# Minibinder replacements against a DUF4826 domain-containing protein

Target, a DUF4826 domain-containing protein: MEWDDSADFTWCEQQFIAIQSYVEAQQIPHGLICDWPEWYTAPYVGLWVVEDPQDPGYAGHWILAGDSTGTQPQPVPFDHLPAEDLTEPRDAMAAFAKRWAALAAKASKGEAWQGSPVLAGDAATQAKQLARQAQLLAMWANDEELWAED

Starting binder: NDDIDEEAEEILEDIIEAAEEMAEFKEESRDDDSISSTVRRKKLIEMPLKLFEYIEELKDLLAQ

Structure prediction before any mutation:
């Protein structure tokens, strides 16, 4: 598929639908589900915020979301973290990378994780996939040029 | 064995070439007005994906 600004916009709209479904399925506490990502690179990945249910205008959780439209063969899985002191999308990406590295390391020693991220395959396959995805997120988080504003 | 060694060397060369291409693209595209920031960002996301494909291929070969 050839990408341009309108294709990116459409991708983000489709991702928002998937984000709403993910938040509901995971029972994430939330106020407003922000309808546009804080940071994205279509059609690969985006970082979204849901508001704190007790504090409008304040972030409650970050949502990491890969492609939900079926165009990518191995999309980044969905996951979420409490926002806490993660104020910028780059901070959230680094936190997801650290979380996934830790989960993968425990899983390689037989400690399967619960809930998100949800991966296909048996536990050994999931651990290898998550370790690879963690390294990818870390490379992206460490590339200063990905996070520069236009 | 010779067949596995030869295939592993080819994949390693692909890894090195991909890493060099990534470094060159970052350097050459920084401040290049002919490349949109959107296109540049997509490439910066995409190139690590390609690199990890080769690394995974090498790991699979060596795990035999």
């Amino acid at each position: 598929m050839e990408w341009d600004d309108s294709a990116d916009f459409t991708w983000c709209e489709q991702q928002f639908i998937a984000i709403q479904s993910y938040v509901e399925a995971q029972q994430i506490p939330h106020g407003l589900i922000c309808d546009w990502p804080e940071w994205y690179t279509a059609p690969y990945v985006g970082l979204w915020v849901v508001e704190d249910p007790q504090d409008p205008g304040y972030a409650g959780h970050w949502i990491l979301a890969g492609d939900s439209t079926g165009t990518q063969p191995q999309p980044v899985p969905f996951d979420h973290l409490p926002a806490e002191d993660l104020t910028e999308p780059r901070d959230a990406m680094a936190a997801f990378a650290k979380r996934w590295a830790a989960l993968a390391a425990k899983a390689s020693k037989g400690e399967a994780w619960q809930g998100s991220p949800v991966l296909a395959g048996d536990a050994a396959t999931q651990a290898k996939q998550l370790a690879r995805q963690a390294q990818l997120l870390a490379m992206w988080a460490n590339d200063e040029e990905l996070w520069a504003e236009d | 064995n010779d067949d596995i060694d030869e295939e592993a060397e080819e994949i390693l060369e692909d890894i090195i070439e991909a890493a060099e291409e990534m470094a060159e693209f970052k350097e050459e595209s920084r401040d290049d007005d002919s490349i949109s920031s959107t296109v540049r960002r997509k490439k910066l996301i995409e190139m690590p994906l390609k690199l990890f494909e080769y690394i995974e291929e090498l790991k699979d070969l060596l795990a035999q």

Every structure and binding effect described here is computed, not measured.

## Trial 1: isoleucine in place of Leu49

Predicted affinity is higher, and Ile49 enters the working design. From the binder's second helix, both side chains pack against target Tyr44, Leu136 and Trp140. Isoleucine branches closer to the backbone and may fit this hydrophobic patch better, though the contacts reveal no clear cause.

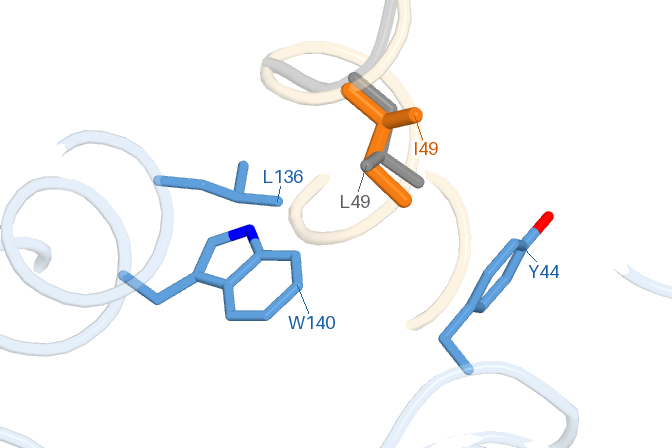
Isoleucine in place of Leu49 beside target Tyr44, Leu136 and Trp140, with the old side chain gray, the new one orange and target residues blue. Only one of the repeated predictions is pictured each time, with dashes for its possible hydrogen bonds; the discussion ignores those that don't recur across predictions.

## Trial 2: tryptophan in place of Lys26, tyrosine in place of Lys42, valine in place of Ile45

The design ranks far lower, and no reliable binding arrangement emerges. In the working design, Lys26 on the first helix and Lys42 on the second form salt bridges with target Asp143 and Asp8, respectively, while Ile45 nestles among hydrophobic target residues. Losing the positive charges may matter, but there are no trustworthy new contacts to examine.

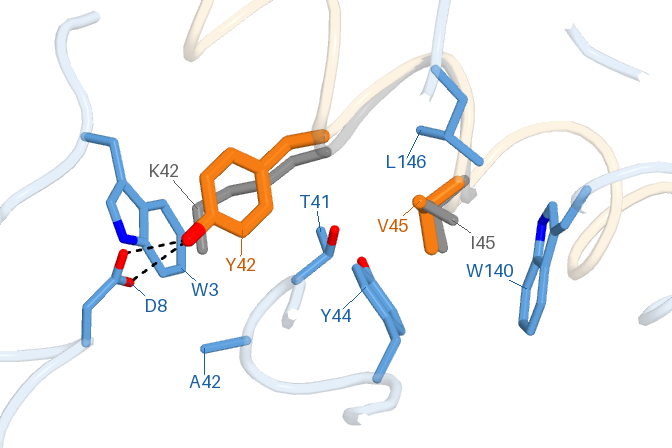
Valine in place of Ile45 and tyrosine in place of Lys42, with target Asp8, Thr41 and Trp140.

## Trial 3: tyrosine in place of Arg30, tryptophan in place of Leu44, methionine in place of Ile45

The modelled interface deteriorates sharply. On the first helix, Tyr30 merely rests against target Glu145, where arginine makes a salt bridge. Trp44 reaches target Glu145 as well as Leu146, and Met45 keeps isoleucine's partners. Binder Arg40 also loses its bridge to Glu145, and binder Glu46 its hydrogen bond to target Tyr44. Although binder Lys26 picks up Glu145, the added bulk may disturb this polar network.

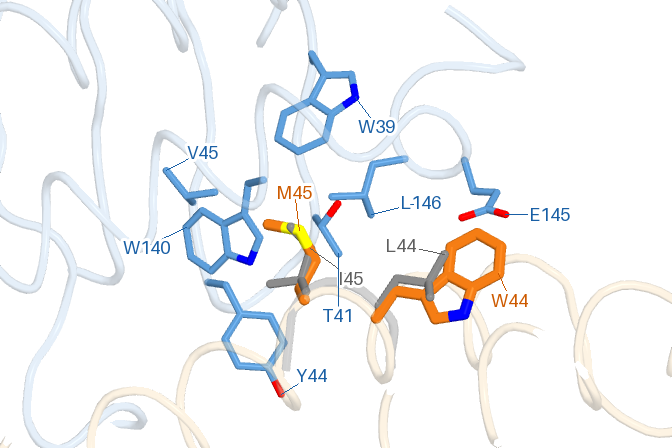
Methionine in place of Ile45 and tryptophan in place of Leu44, with target Trp140, Glu145 and Leu146.

## Trial 4: asparagine in place of Ile45, glutamate in place of Pro48, leucine in place of Glu56

Together, these second-helix replacements are predicted to be deleterious. Asn45 hydrogen-bonds to target Thr41 and Trp140 but gives up isoleucine's packing against Trp39, Tyr44 and Leu146. Glu48 loses proline's contact with target Met139 and brings a negative charge near Asp143. Leu56, like glutamate, lies against target Arg132. Lost hydrophobic packing and charge repulsion are both plausible costs.

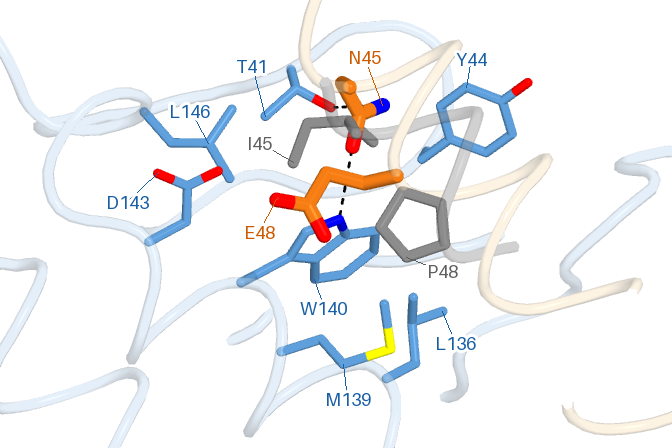
Asparagine in place of Ile45 and glutamate in place of Pro48, with target Thr41, Trp140 and Asp143.

## Trial 5: valine in place of Glu46

Predicted affinity is lower. Valine still touches target Tyr44 from the second helix but cannot make glutamate's hydrogen bond to it, and binder Ile49 loses contact with the same tyrosine. This isolated change suggests that position 46 benefits from a hydrogen-bond acceptor.

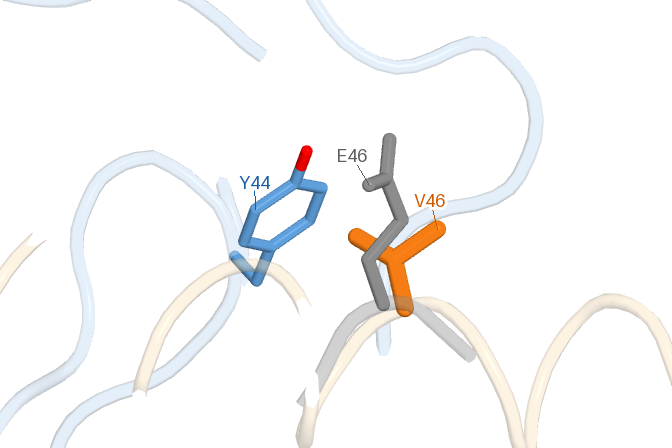
Valine in place of Glu46, beside target Tyr44.

## Trial 6: arginine in place of Thr38, tyrosine in place of Arg41, methionine in place of Ile45

This combination ranks far lower and cannot be placed confidently on the target. Beforehand, Thr38 only grazes target Asp8, while Arg41 and Ile45, further along the second helix, both contact target Thr41. Methionine at 45 now features in two large setbacks, but neither isolates it, so the cause stays open.

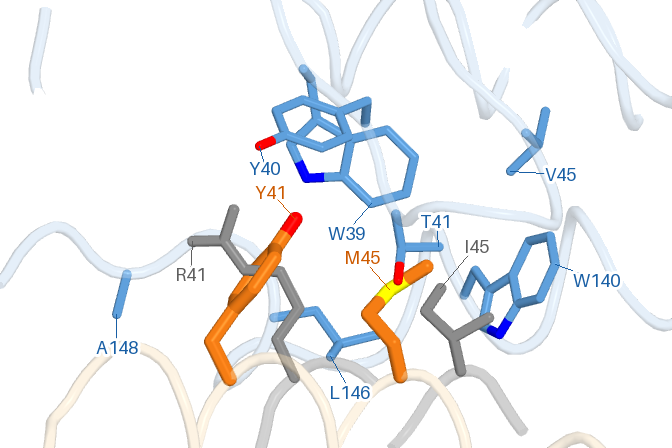
Methionine in place of Ile45 and tyrosine in place of Arg41, with target Trp39, Thr41 and Trp140.

## Trial 7: arginine in place of Lys26

The replacement is predicted to be neutral and is not kept. Arginine preserves the salt bridge to target Asp143 and adds one to Glu145, while binder Pro48 loses contact with target Trp140. Either positive side chain seems to suit this acidic patch.

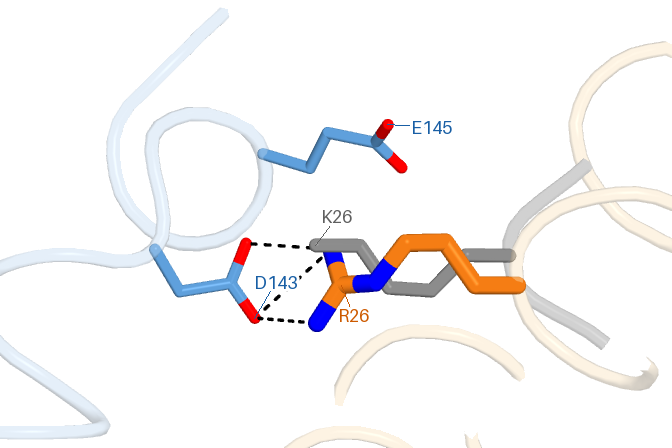
Arginine in place of Lys26, beside target Asp143 and Glu145.

## Trial 8: tyrosine in place of Lys26, glutamine in place of Thr38, tyrosine in place of Lys42

Here the modelled interface deteriorates. Tyr26 trades the salt bridge with target Asp143 for a hydrogen bond and packing, and Gln38 reaches target Trp3. Tyr42 lies against target Trp3, Pro43 and Tyr44, hydrogen-bonding to the last, but forfeits the bridge to Asp8. The new contacts may not repay the loss of positive charge facing an acidic surface.

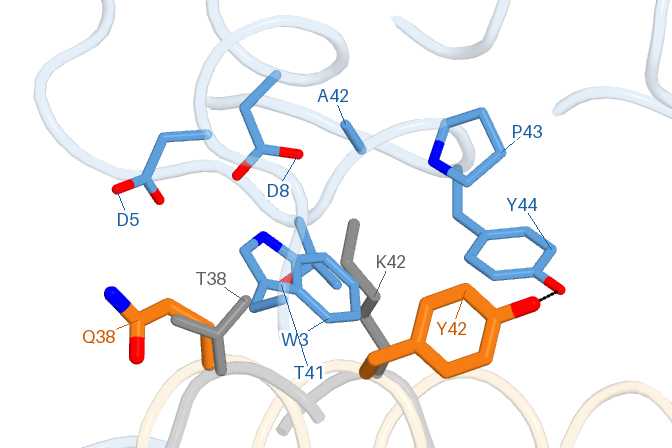
Tyrosine in place of Lys42 and glutamine in place of Thr38, with target Trp3, Asp8 and Tyr44.

## Trial 9: lysine in place of Thr38, tyrosine in place of Pro48, glutamine in place of Ile55

The design ranks higher, and all three replacements are carried forward. Tyr48 keeps proline's contacts with target Met139 and Trp140, extends to Leu146 and hydrogen-bonds to Asp143. Its ring and hydroxyl appear suited to this border between hydrophobic and acidic residues, and removing proline may also steady the helix. Lys38 gains a hydrogen bond to target Tyr40, while Gln55, replacing a residue without a steady partner, just brushes target Met139. The gain belongs to the set and comes despite binder Lys42 losing its bridge to target Asp8.

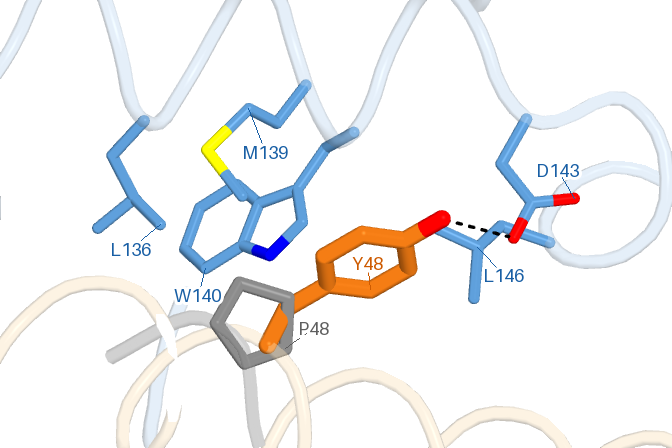
Tyrosine in place of Pro48, with target Met139, Trp140, Asp143 and Leu146.

## Trial 10: phenylalanine in place of Leu44, lysine in place of Glu46, isoleucine in place of Tyr48

Predicted affinity falls below that of the new working design. Phe44 spreads beyond target Leu146 to Asp143 and Glu145, but Lys46 drops the hydrogen bond to target Tyr44, echoing trial 5. Ile48 loses both the hydrogen bond to target Asp143 and contact with Leu146. These losses probably outweigh the salt bridges that binder Lys38 and Lys42 gain.

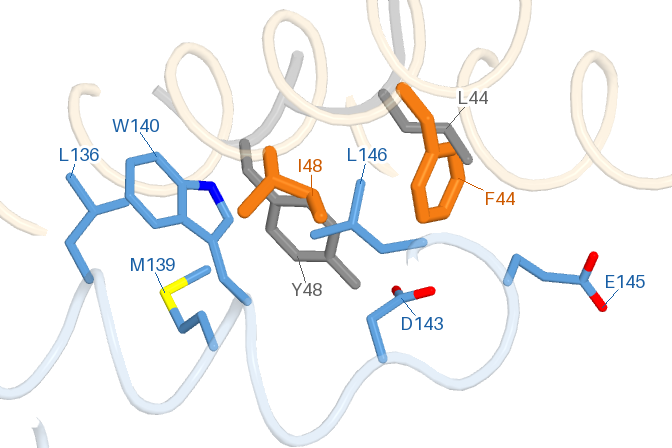
Isoleucine in place of Tyr48 and phenylalanine in place of Leu44, with target Asp143, Glu145 and Leu146.

## Trial 11: threonine in place of Ile45, phenylalanine in place of Tyr48, phenylalanine in place of Leu51

These replacements are predicted to be deleterious. Thr45 hydrogen-bonds to target Thr41 but no longer reaches Trp39 or Leu146. Phe48, lacking tyrosine's hydroxyl, retains only target Met139, which position 51 touches before and after. Binder Glu46 also loses its hydrogen bond. Thinner packing and fewer polar anchors could both contribute.

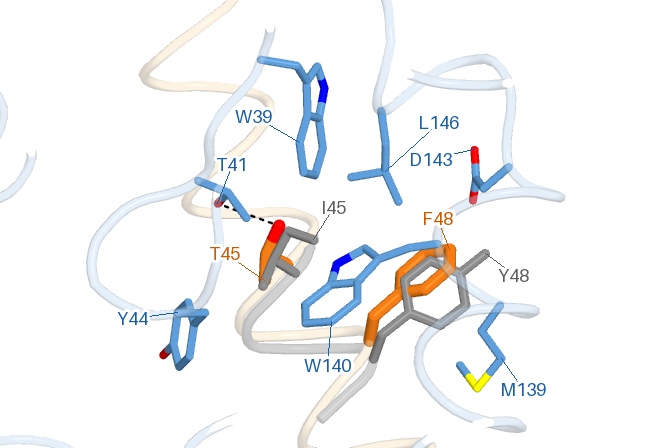
Threonine in place of Ile45 and phenylalanine in place of Tyr48, with target Thr41, Met139 and Asp143.

## Trial 12: glutamate in place of Asp60

Predicted affinity is essentially unchanged, so Asp60 stays. Near the end of the second helix, aspartate scarcely meets target Arg132, whereas the longer glutamate bridges to Lys128 and Arg132. Such peripheral charge pairs may add little because water competes for them.

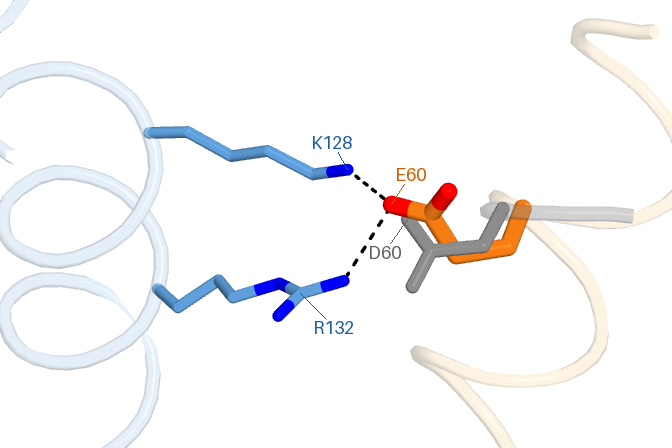
Glutamate in place of Asp60, beside target Lys128 and Arg132.

## Trial 13: leucine in place of Ser36

The design ranks about level and is not adopted. This binder loop position moves from a faint contact with target Asp150 to packing against Trp3. Meanwhile, binder Ser37 loses a backbone hydrogen bond to Asp150 and Lys38 its packing against target Tyr40, perhaps cancelling any benefit.

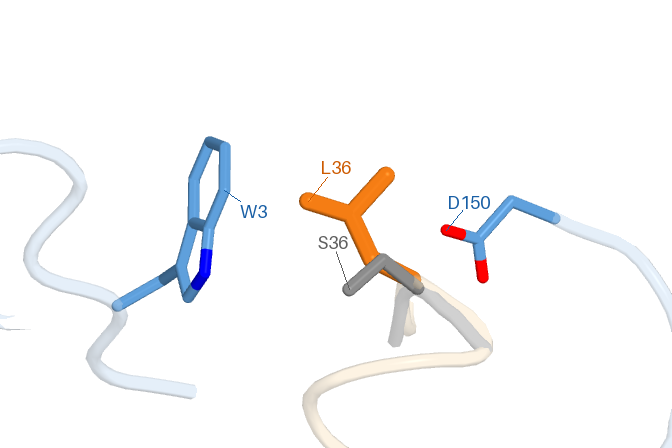
Leucine in place of Ser36, with target Trp3 and Asp150.

## Trial 14: glutamate in place of Lys42, threonine in place of Ile49, tryptophan in place of Gln55

Predicted affinity is much lower. Glu42 loses lysine's firm contact with target Thr41 and puts negative charge in a region near Asp8. The smaller, polar Thr49 lets go of target Tyr44 and Trp140, and Trp55 only skims target Gln135. Both the charge reversal and the lost packing may be responsible.

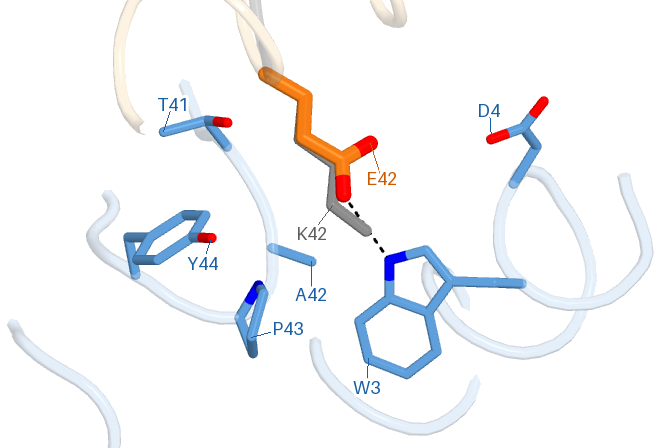
Glutamate in place of Lys42, with target Trp3, Thr41 and Ala42.

## Trial 15: arginine in place of Lys42, valine in place of Ile45, asparagine in place of Phe52

The modelled interface improves, and the working design takes all three. Arg42 keeps target Thr41, adds Trp3 and restores the salt bridge to Asp8. Val45 gives up target Trp39 but retains isoleucine's other partners and regains a backbone hydrogen bond to Trp140. Valine alone is therefore unlikely to explain trial 2.

Where phenylalanine only packs against target Arg132 and Leu136, Asn52 hydrogen-bonds to Gln135 and the Arg132 backbone while touching Leu136 and Met139. Binder Lys38 also gains bridges to target Asp5 and Asp8. Better polar pairing may underlie the shared gain.

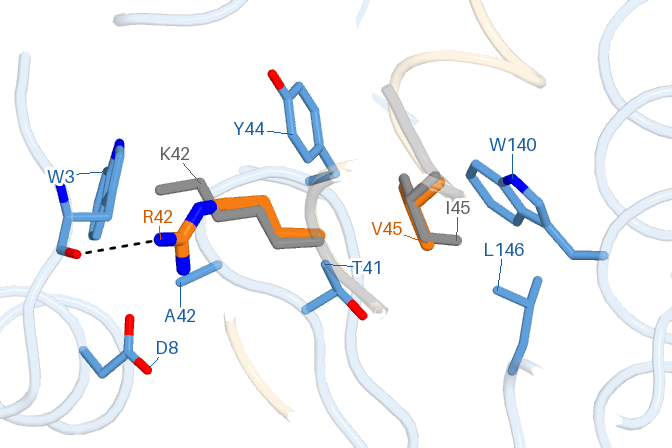
Valine in place of Ile45 and arginine in place of Lys42, with target Trp3, Asp8 and Trp140.

## Trial 16: lysine in place of Arg30, lysine in place of Arg41, glycine in place of Glu56

This set is predicted to be neutral and is not retained. Lys30 loses arginine's bridge to target Glu145. Lys41 leaves target Trp39 but bridges to Asp150 and hydrogen-bonds to the Ala148 backbone. Gly56 exchanges packing against target Arg132 for a backbone hydrogen bond to it. Gains and losses seem to balance.

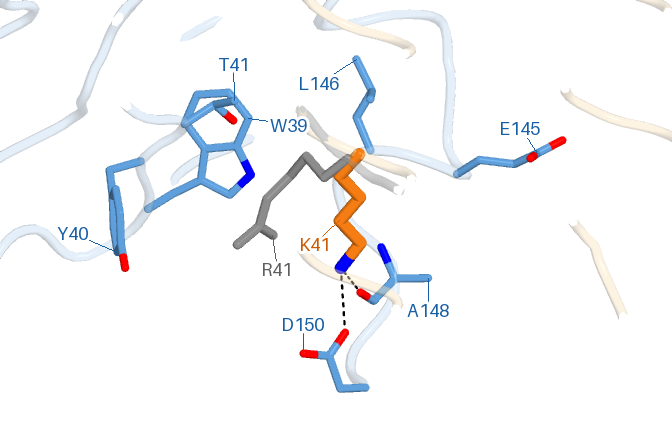
Lysine in place of Arg41, with target Trp39, Ala148 and Asp150.

## The final design

The design from trial 15 is the best overall, ranking far higher than the start with a confidently predicted interface. It carries Lys38, Arg42, Val45, Tyr48, Ile49, Asn52 and Gln55.

Final binder: NDDIDEEAEEILEDIIEAAEEMAEFKEESRDDDSISSKVRRRKLVEMYIKLNEYQEELKDLLAQ

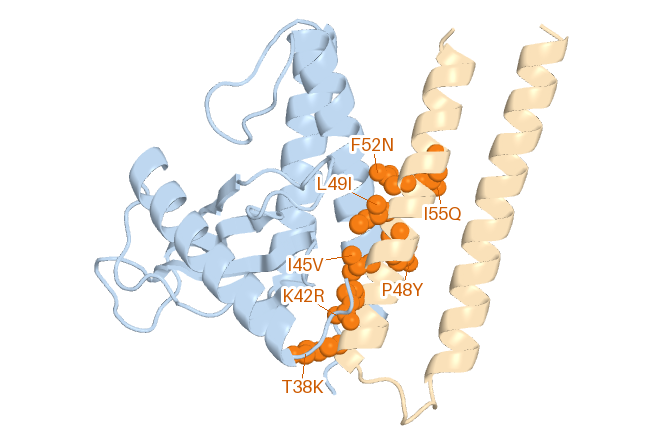
The final complex, with the target pale blue, the binder pale orange and side chains that differ from the start as orange spheres.

## What this target wants from a binder

The predictions favor a helix that presents branched hydrophobic side chains, valine or isoleucine at 45 and isoleucine at 49, to the patch around target Tyr44, Leu136, Trp140 and Leu146. Beside it, they favor glutamate at 46 for target Tyr44, tyrosine at 48 for target Asp143 and asparagine at 52 for target Gln135. Positive side chains suit the acidic flanks: binder 38 and 42 toward target Asp5 and Asp8, and binder 26 toward Asp143. Only the preferences at 46 and 49, and the equivalence of lysine and arginine at 26, rest on single replacements.

The predictions argue against removing the acceptor at 46 and, less directly, against polar residues at 45 or 49, methionine at 45, glutamate at 42 or 48, and aromatic rings at 26 or 42. Extra peripheral contacts at 36 or 60 bring no predicted gain.